# A nanobody against a PqqD family protein

A proline sits in a loop of the target, its ring offering a small, rigid, nonpolar surface next to a stretch of helices. Loop and helices together form the site on a PqqD family protein from Actinomadura, of which this sequence may be a single domain. The binder is a nanobody of 120 residues.

Target sequence: MTTKYSIARYRAEARREPFAVELDSGDTLAILPPKSASVLELDPSLSTAEVLKRLAGDSYQALVDAVGDEDASVLVAVMKDMQKHFGLGG

Starting nanobody: QVQLQESGGGLVQAGGSLRLSCAASGSISSILVMGWYRQAPGKQRELLASILIFGTTKYADSVKDRFTISRDNAKNTVYLQINSLKPEDTAVYYCNSRNLTNGGEDYDYWGQGTQVTVSS

The two are predicted to dock like this:
Amino acid sequence: MTTKYSIARYRAEARREPFAVELDSGDTLAILPPKSASVLELDPSLSTAEVLKRLAGDSYQALVDAVGDEDASVLVAVMKDMQKHFGLGG
Amino acid sequence: QVQLQESGGGLVQAGGSLRLSCAASGSISSILVMGWYRQAPGKQRELLASILIFGTTKYADSVKDRFTISRDNAKNTVYLQINSLKPEDTAVYYCNSRNLTNGGEDYDYWGQGTQVTVSS
């Protein structure tokens, strides 16, 4: 018997909801889970922008636009909550 | 506006161990990376280990088998466990934090350092 493992099964079992941020407009920004390749690239030598791009993916610019006028601690808090929501630990 | 306070240095015999601590205070909400550096007399300051707020670590090749960085998020403290100490590890050890500024750039804060002296 040959044991065979399937990405499709792992994908189906990996339920990760988008990270939803309510904007001041009342709209919701839904940030999809980061791709595995982006997570593997995370490294303490990256700049903050590089870390955020890997976490937020296609939603990077929308997130920056939403919090760009806020104190930096707001963005860092959002990044911490995204990491927890997506189960990224290190 | 971040204050970093190192502790745990001292005199230790070769082959011994120390655990260094760095407590962060002040504007700590914007810290993304904390790290440990050292500087021996007449040498450039060198990076030893760093840790991203998400827990990912990186080590200098010269120390990765002997040094371990960790953090306690509840205390805003990072640690450096330094094992199998050699006389060449004698240096001032500095804590560093990398913060996001309101201008969107990274900024480094430094502690005052703690002396580690390894005797043979």
């Amino acid at each position: 018997m040959t044991t065979k493992y399937s990405i499709a099964r792992y994908r189906a079992e990996a339920r990760r909801e988008p990270f939803a941020v309510e904007l001041d407009s009342g709209d919701t920004l839904a940030i999809l889970p980061p791709k595995s390749a982006s997570v593997l690239e995370l490294d303490p030598s990256l700049s903050t922008a590089e870390v955020l791009k890997r976490l937020a993916g296609d939603s990077y610019q929308a997130l920056v636009d939403a919090v760009g006028d806020e104190d930096a601690s707001v963005l860092v808090a959002v990044m911490k909550d995204m990491q927890k929501h997506f189960g990224l630990g290190g | 506006q971040v204050q970093l306070q190192e502790s745990g240095g001292g005199l230790v015999q070769a082959g011994g161990s120390l655990r260094l601590s760095c407590a962060a205070s002040g504007s700590i909400s914007s810290i993304l990376v904390m790290g440990w550096y050292r500087q021996a007399p007449g040498k450039q300051r060198e990076l030893l280990a760093s840790i991203l707020i998400f827990g990912t670590t990186k080590y200098a090749d010269s120390v990765k088998d002997r040094f371990t960085i960790s953090r306690d998020n509840a205390k805003n403290t990072v640690y450096l466990q330094i094992n199998s100490l050699k006389p060449e590890d004698t240096a001032v050890y500095y804590c560093n934090s990398r913060n996001l500024t309101n201008g969107g750039e990274d900024y480094d804060y430094w502690g005052q350092g703690t002396q580690v002296t390894v005797s043979s």

Every structure and outcome here comes from a model, and none has been checked by experiment. Residues are numbered sequentially along each chain, with no antibody numbering scheme.

At the start, the binder's CDR1 lies on the helices, CDR2 reaches from target P44 across to target K80 and Q83, and CDR3 combines helix packing with hydrogen bonds. Each round makes one edit to the binder and compares the result with the template, the best design so far.

## CDR3 and CDR1 on the helices

Round 1. What is your call on L100->G in CDR3: keep, cut, or indifferent?

Prediction: Indifferent; modelled binding is about flat. Leucine rests on target T48, A72, L75 and V76, whereas glycine only grazes three of them. Binder N102 also trades a hydrogen bond to the backbone of target A72 for one to G68. Losing a whole side chain costs so little that its packing probably contributes less than it appears to. The template is unchanged.

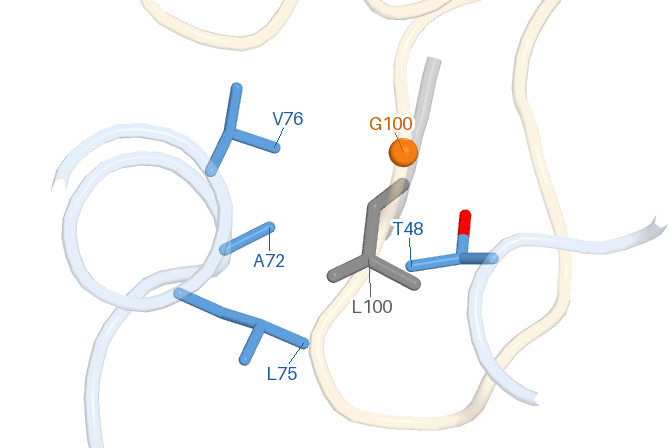
L100->G beside target T48, A72, L75 and V76, with the old side chain gray, the new one orange and target residues blue. Only one of the repeated predictions is pictured each time, with dashes for its possible hydrogen bonds; the description keeps to bonds found in a majority of the models.

Round 2. Does L32->M in CDR1 hurt or help predicted binding?

Prediction: It helps greatly. Methionine keeps leucine's contacts with target T48 and V76 and extends to M79, while binder N102 gains packing against target D71. A longer, unbranched, flexible side chain seems to suit this largely nonpolar patch. M32 enters the template.

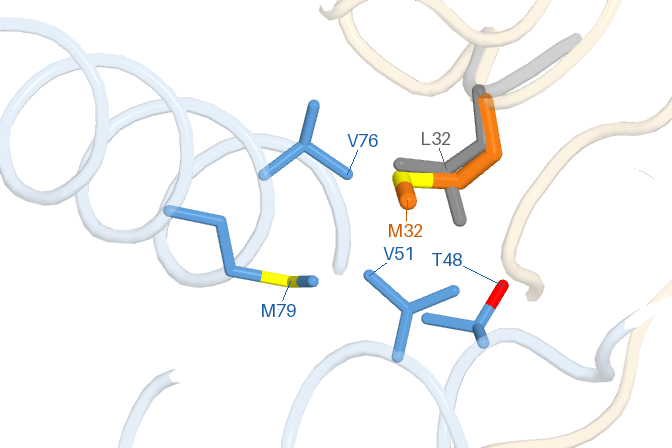
L32->M with target T48, V51, V76 and M79.

Round 3. Which label fits S30->V in CDR1: beneficial, detrimental, or neutral?

Prediction: Strongly detrimental. Serine just brushes target A72, S73 and V76. Valine settles against V76, but binder M32 loses its own contact there, and binder N102 loses both its hydrogen bond and its packing with target D71. The new contact may come at the expense of more useful ones. S30 stays.

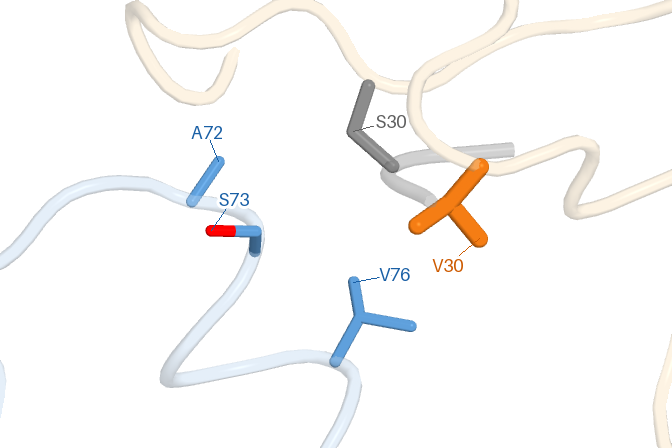
S30->V with target A72, S73 and V76.

Round 4. How does L100->I compare with the template in predicted affinity?

Prediction: It matches the template closely. Isoleucine, which branches nearer the backbone, holds on to target T48 and A72 but gives up L75 and V76. As with glycine, reduced packing here seems to matter little. The template keeps L100.

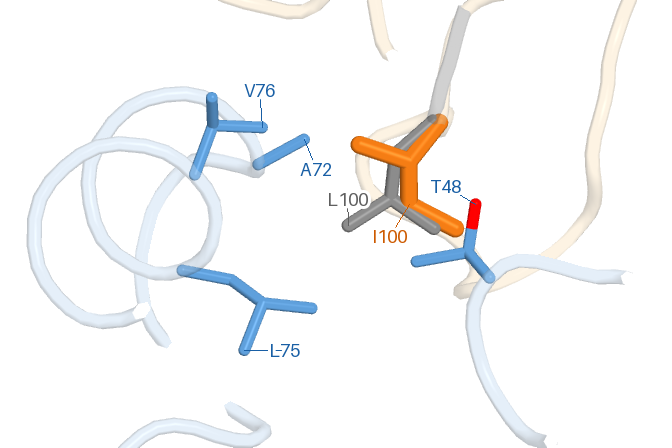
L100->I with target T48, A72, L75 and V76.

## CDR2 between the proline loop and the helices

Round 5. Which direction does predicted affinity move with I53->E?

Prediction: Downward. Isoleucine lies against target K80, and glutamate keeps that contact while adding a salt bridge. However, binder S50 leaves target P44 and binder N102 leaves target D71. A salt bridge has to repay the cost of taking water away from two charges, and this one apparently cannot offset the accompanying losses. I53 stays.

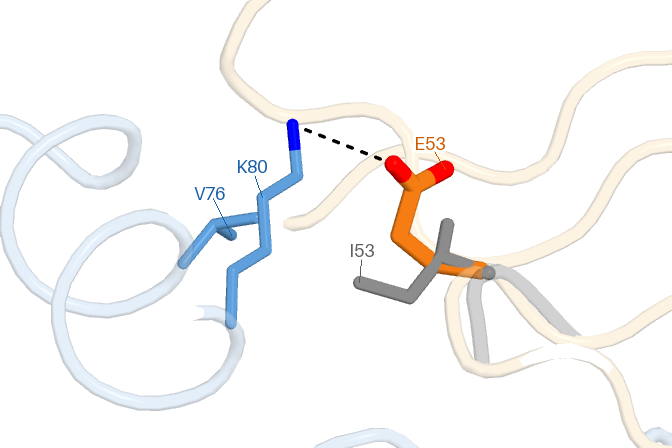
I53->E with target V76 and K80.

Round 6. Would you keep S50->F, cut it, or be indifferent?

Prediction: Cut; modelled binding worsens sharply. In the template, the small serine sits against target P44. With phenylalanine the model finds no reliable placement for the binder, so there are no new contacts to interpret. A plausible reason is that the ring needs more room than the proline loop leaves.

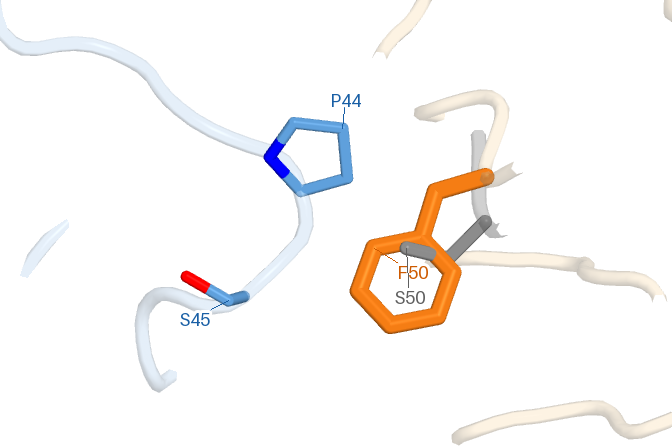
S50->F with target P44 and S45.

Round 7. Is F54->Y expected to hurt or help binding?

Prediction: It hurts. Phenylalanine nestles among target V51, L55, M79 and Q83. Tyrosine loses that packing and is left with a backbone-to-backbone hydrogen bond to target G90; binder N102 also drops its hydrogen bond to target D71. The added hydroxyl is probably hard to accommodate in such a nonpolar pocket. F54 remains.

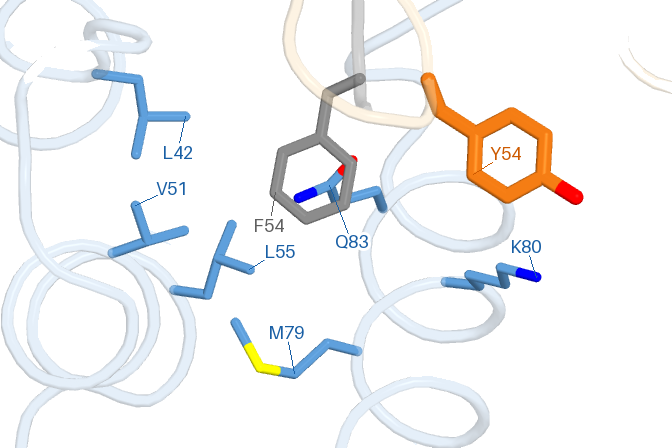
F54->Y with target L42, V51, L55, M79, K80 and Q83.

Round 8. Is I53->V beneficial, detrimental, or neutral?

Prediction: Neutral. Valine is one carbon smaller than isoleucine and branches at the same place, and it lies against target K80 just as isoleucine does. That extra carbon appears dispensable, but with no gain the template keeps I53.

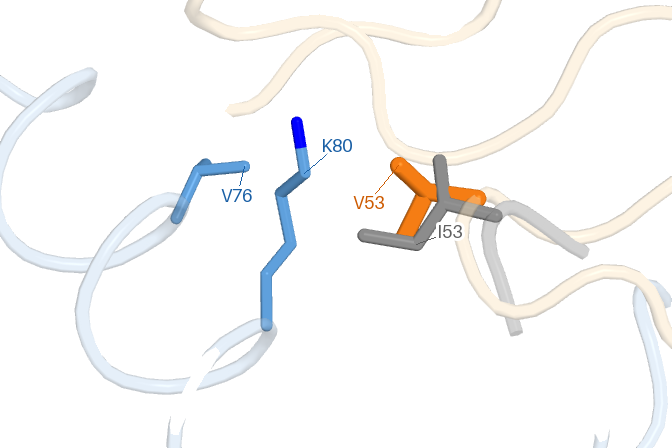
I53->V with target V76 and K80.

## The helical face and the loop beside it

Round 9. Where does L100->M stand against the template in predicted affinity?

Prediction: It falls short. Methionine touches the same target residues as leucine, T48, A72, L75 and V76, and the one loss is elsewhere, between binder S50 and target P44. The local contacts do not explain why methionine does worse when glycine and isoleucine are tolerated. L100 stays.

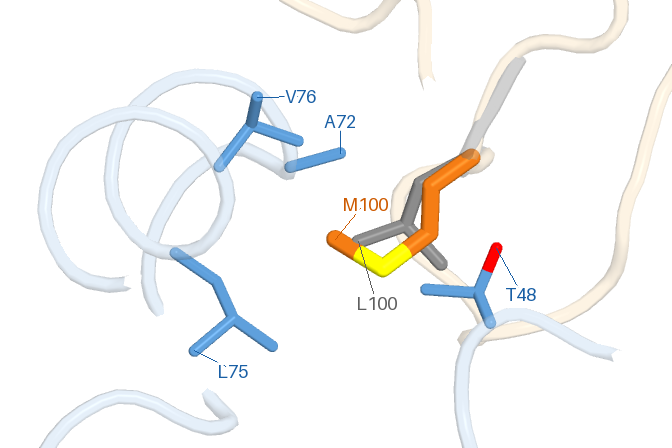
L100->M with target T48, A72, L75 and V76.

Round 10. Which way does S29->L in CDR1 send predicted affinity?

Prediction: Steeply downward. In the template, serine makes only glancing contact with target S73 and V76. The leucine variant yields no trustworthy binding arrangement. It may crowd the helix or change the shape of CDR1, and the contacts cannot tell these apart. S29 is retained.

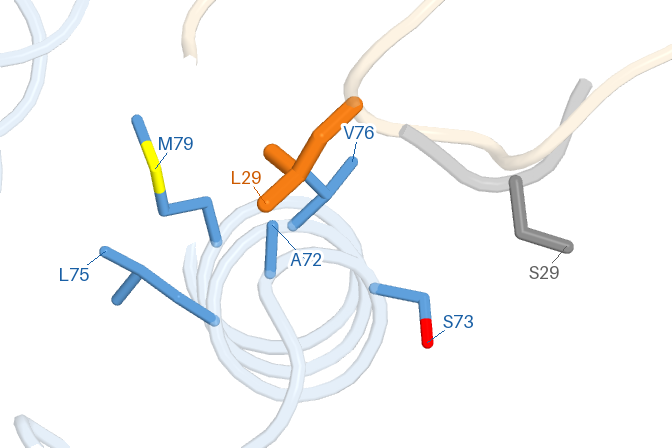
S29->L, with the variant laid onto the earlier design's pose, near target A72, S73, L75, V76 and M79.

Round 11. Keep, cut, or indifferent: what is the call on I53->W in CDR2?

Prediction: Indifferent; computed binding hardly changes. Tryptophan spreads beyond target K80 to V51, L55, M79 and Q83, and hydrogen-bonds to Q83. Binder F54 meanwhile gives up target V51, L55 and M79 and moves against L42. Binder L52 gains target D43, and binder S29 gains a backbone hydrogen bond with target K80.

One aromatic ring has largely replaced another in the same pocket, which probably explains why the added contacts bring no net benefit. The template keeps I53.

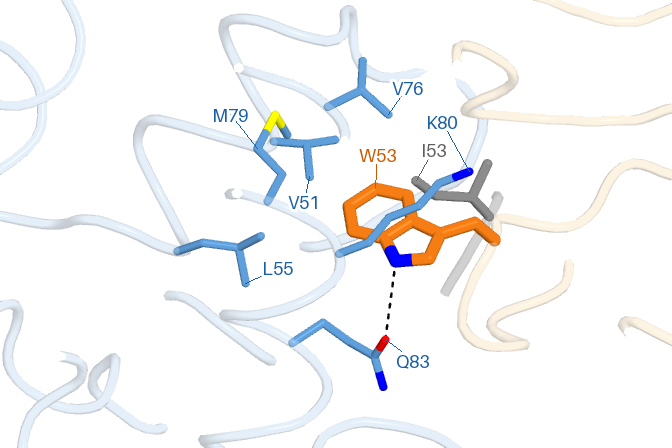
I53->W with target V51, L55, V76, M79, K80 and Q83.

Round 12. Does L52->Y in CDR2 help or hurt modelled binding?

Prediction: It hurts badly. Leucine rests on target P44, and tyrosine keeps that contact while reaching target D43 and V51 too. The contacts alone do not account for the drop, although a bulky, polar-tipped ring may fit poorly against this loop. L52 stays.

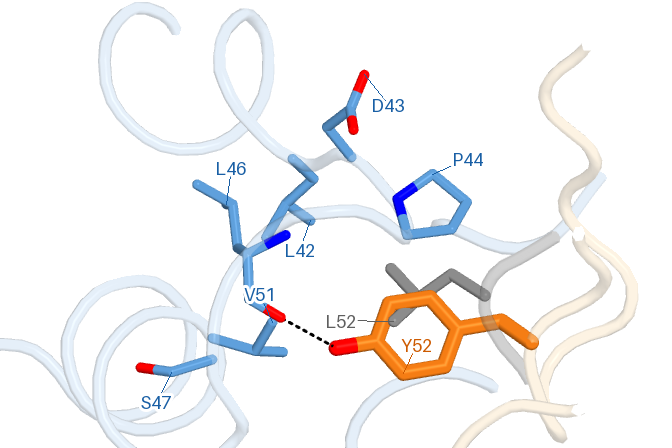
L52->Y with target L42, D43, P44, L46, S47 and V51.

Round 13. How would you label L100->P in CDR3: beneficial, detrimental, or neutral?

Prediction: Neutral. Proline retains target T48, A72 and V76 and lets go of L75. Binder S30 gains packing on target S73, and binder M32 on target V51. With both flexible glycine and rigid proline tolerated, this position seems to ask little of the backbone. The template is unchanged.

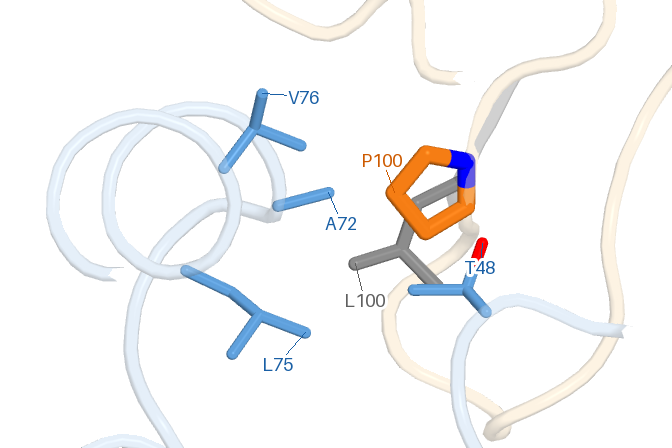
L100->P with target T48, A72, L75 and V76.

## The margins of the interface

Round 14. How does S30->T in CDR1 measure up to the template in predicted affinity?

Prediction: It outperforms the template. Threonine turns serine's light touch into packing against target A72 and S73, without the losses seen with valine. Valine has nearly the same shape, so the hydroxyl probably matters, although it shows no hydrogen bond to the target. T30 joins M32 in the template.

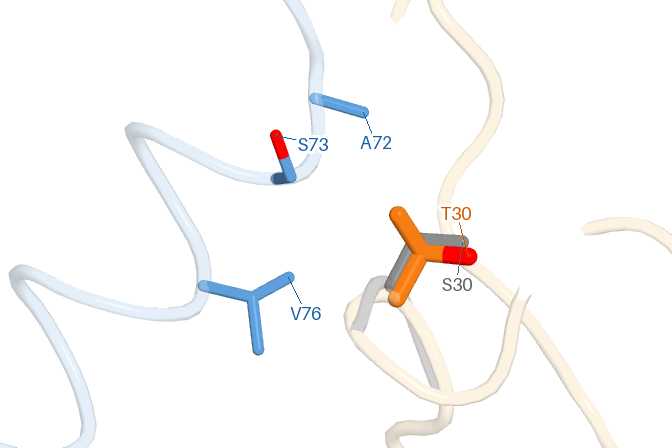
S30->T with target A72, S73 and V76.

Round 15. In which direction does I51->V in the binder's CDR2 shift predicted affinity?

Prediction: Far downward. Both side chains merely skim target P44. Elsewhere, binder F54 gains target K80 and binder R98 gains a hydrogen bond to the backbone of target S45, but binder M32 loses target M79. The isoleucine may support the binder's loops from within, so that trimming it disturbs packing some distance away. I51 remains.

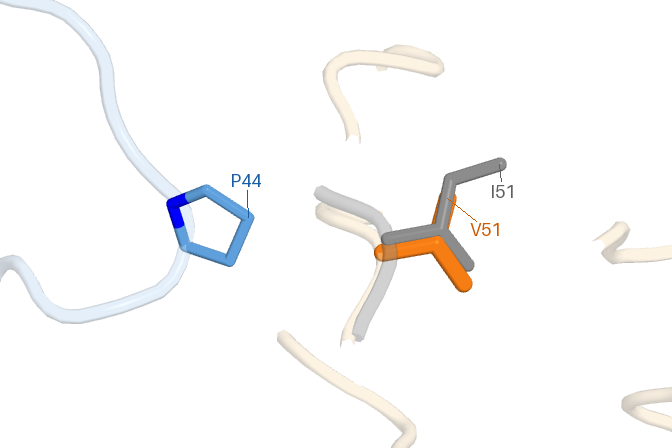
Binder I51->V with target P44.

Round 16. What about S29->G in CDR1: keep, cut, or indifferent?

Prediction: Cut; modelled binding is much weaker. Serine's faint contact with target S73 and V76 gives way to no lasting contact at all. Binder T30 also comes off target A72 and S73, and binder M32 off target T48. Since both larger and smaller replacements fare badly, serine probably helps to hold CDR1 in shape.

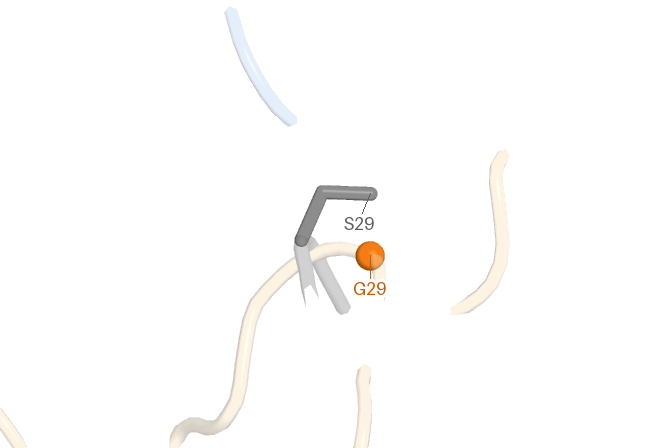
S29->G, with the old binder laid onto the new pose and no target residue close enough to be drawn.

Round 17. Will N102->G in CDR3 hurt or help predicted binding?

Prediction: It hurts. The template's asparagine hydrogen-bonds to the backbone of target A72, which glycine only grazes. Binder F54 picks up target K80, evidently without making up the difference. The lost polar anchor is a likely cause, perhaps along with a looser CDR3. N102 stays.

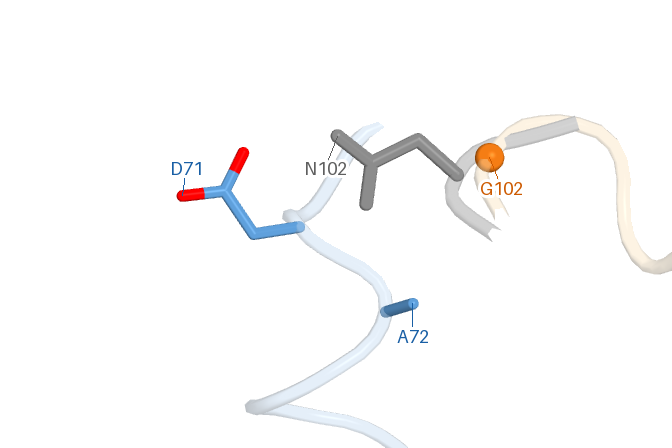
N102->G with target D71 and A72.

Round 18. Beneficial, detrimental, or neutral: which describes I53->L in CDR2?

Prediction: Detrimental. Leucine is the same size as isoleucine but branches farther out, and it trades packing on target K80 for weak contact with K80 and V76. Valine and tryptophan both maintain that packing and hold level, while glutamate maintains it and still does worse. The position seems to favor an uncharged side chain seated on K80, and I53 is kept.

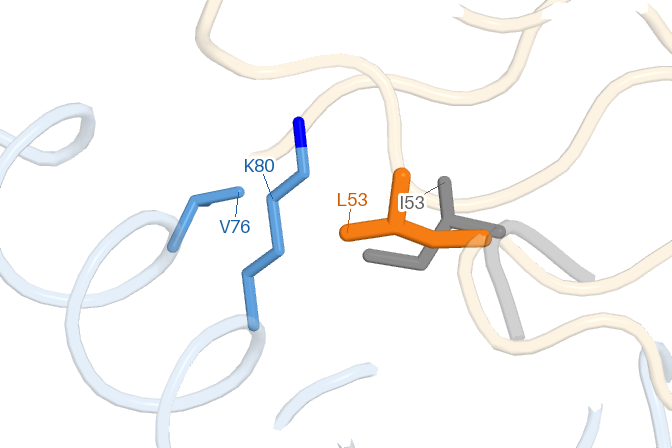
I53->L with target V76 and K80.

Round 19. How does T56->I in CDR2 compare with the template in predicted affinity?

Prediction: It comes out ahead. Threonine sits at the fringe of target L42, D43 and P44, whereas isoleucine makes proper contact with L42. Replacing the hydroxyl with more hydrocarbon plausibly gives that leucine a better partner. I56 enters the template.

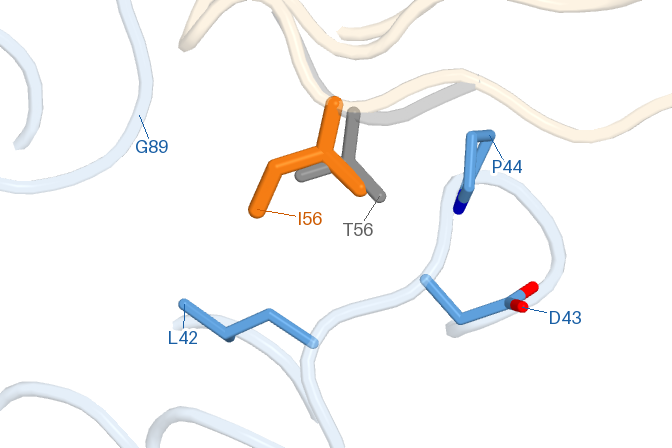
T56->I with target L42, D43, P44 and G89.

## The assembled interface

The best design carries L32->M, S30->T and T56->I. It is predicted to bind far better than the starting nanobody, though the model is only moderately confident of its interface.

Final nanobody: QVQLQESGGGLVQAGGSLRLSCAASGSISTIMVMGWYRQAPGKQRELLASILIFGITKYADSVKDRFTISRDNAKNTVYLQINSLKPEDTAVYYCNSRNLTNGGEDYDYWGQGTQVTVSS

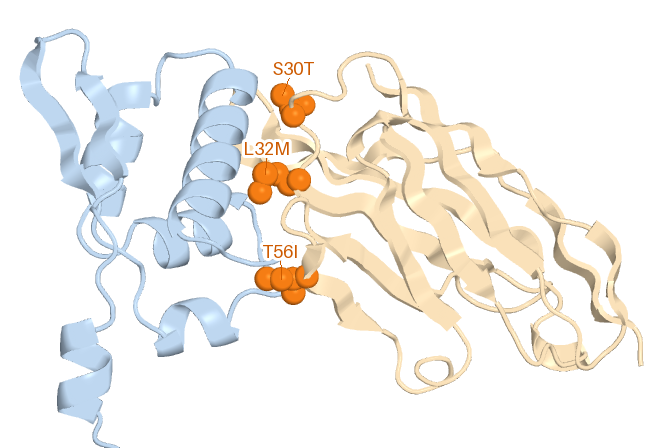
The whole final complex, with the target pale blue, the binder pale orange and the side chains that differ from the start as orange spheres.

## What this target wants from a binder

On the helices, the predictions favor nonpolar side chains that fit closely. Binder position 32 does best with methionine, spanning target T48, V76 and M79. Position 54 prefers phenylalanine to tyrosine in the pocket formed by target V51, L55, M79 and Q83. Position 53 suits isoleucine, valine or tryptophan against target K80, while glutamate and leucine do worse. At position 30, threonine is favored beside target A72 and S73, and valine is to be avoided.

At the proline loop, the predictions favor keeping binder S50 and L52 against target P44, avoiding the aromatic replacements tried there, and placing isoleucine at position 56 to meet target L42.

Polar contacts complete the modelled interface. Binder N102, which is favored over glycine, hydrogen-bonds to target D71 and the backbone of A72. Binder K58 pairs with target D43, R98 bonds to the backbone of target P44 and L46, and D106 bonds to target T48, though these three were never edited.

The amount of contact is an unreliable guide. Binder position 100 packs widely yet accepts glycine, isoleucine or proline, though methionine does worse. Binder S29 and I51 hardly meet the target, yet the predictions strongly favor leaving both as they are.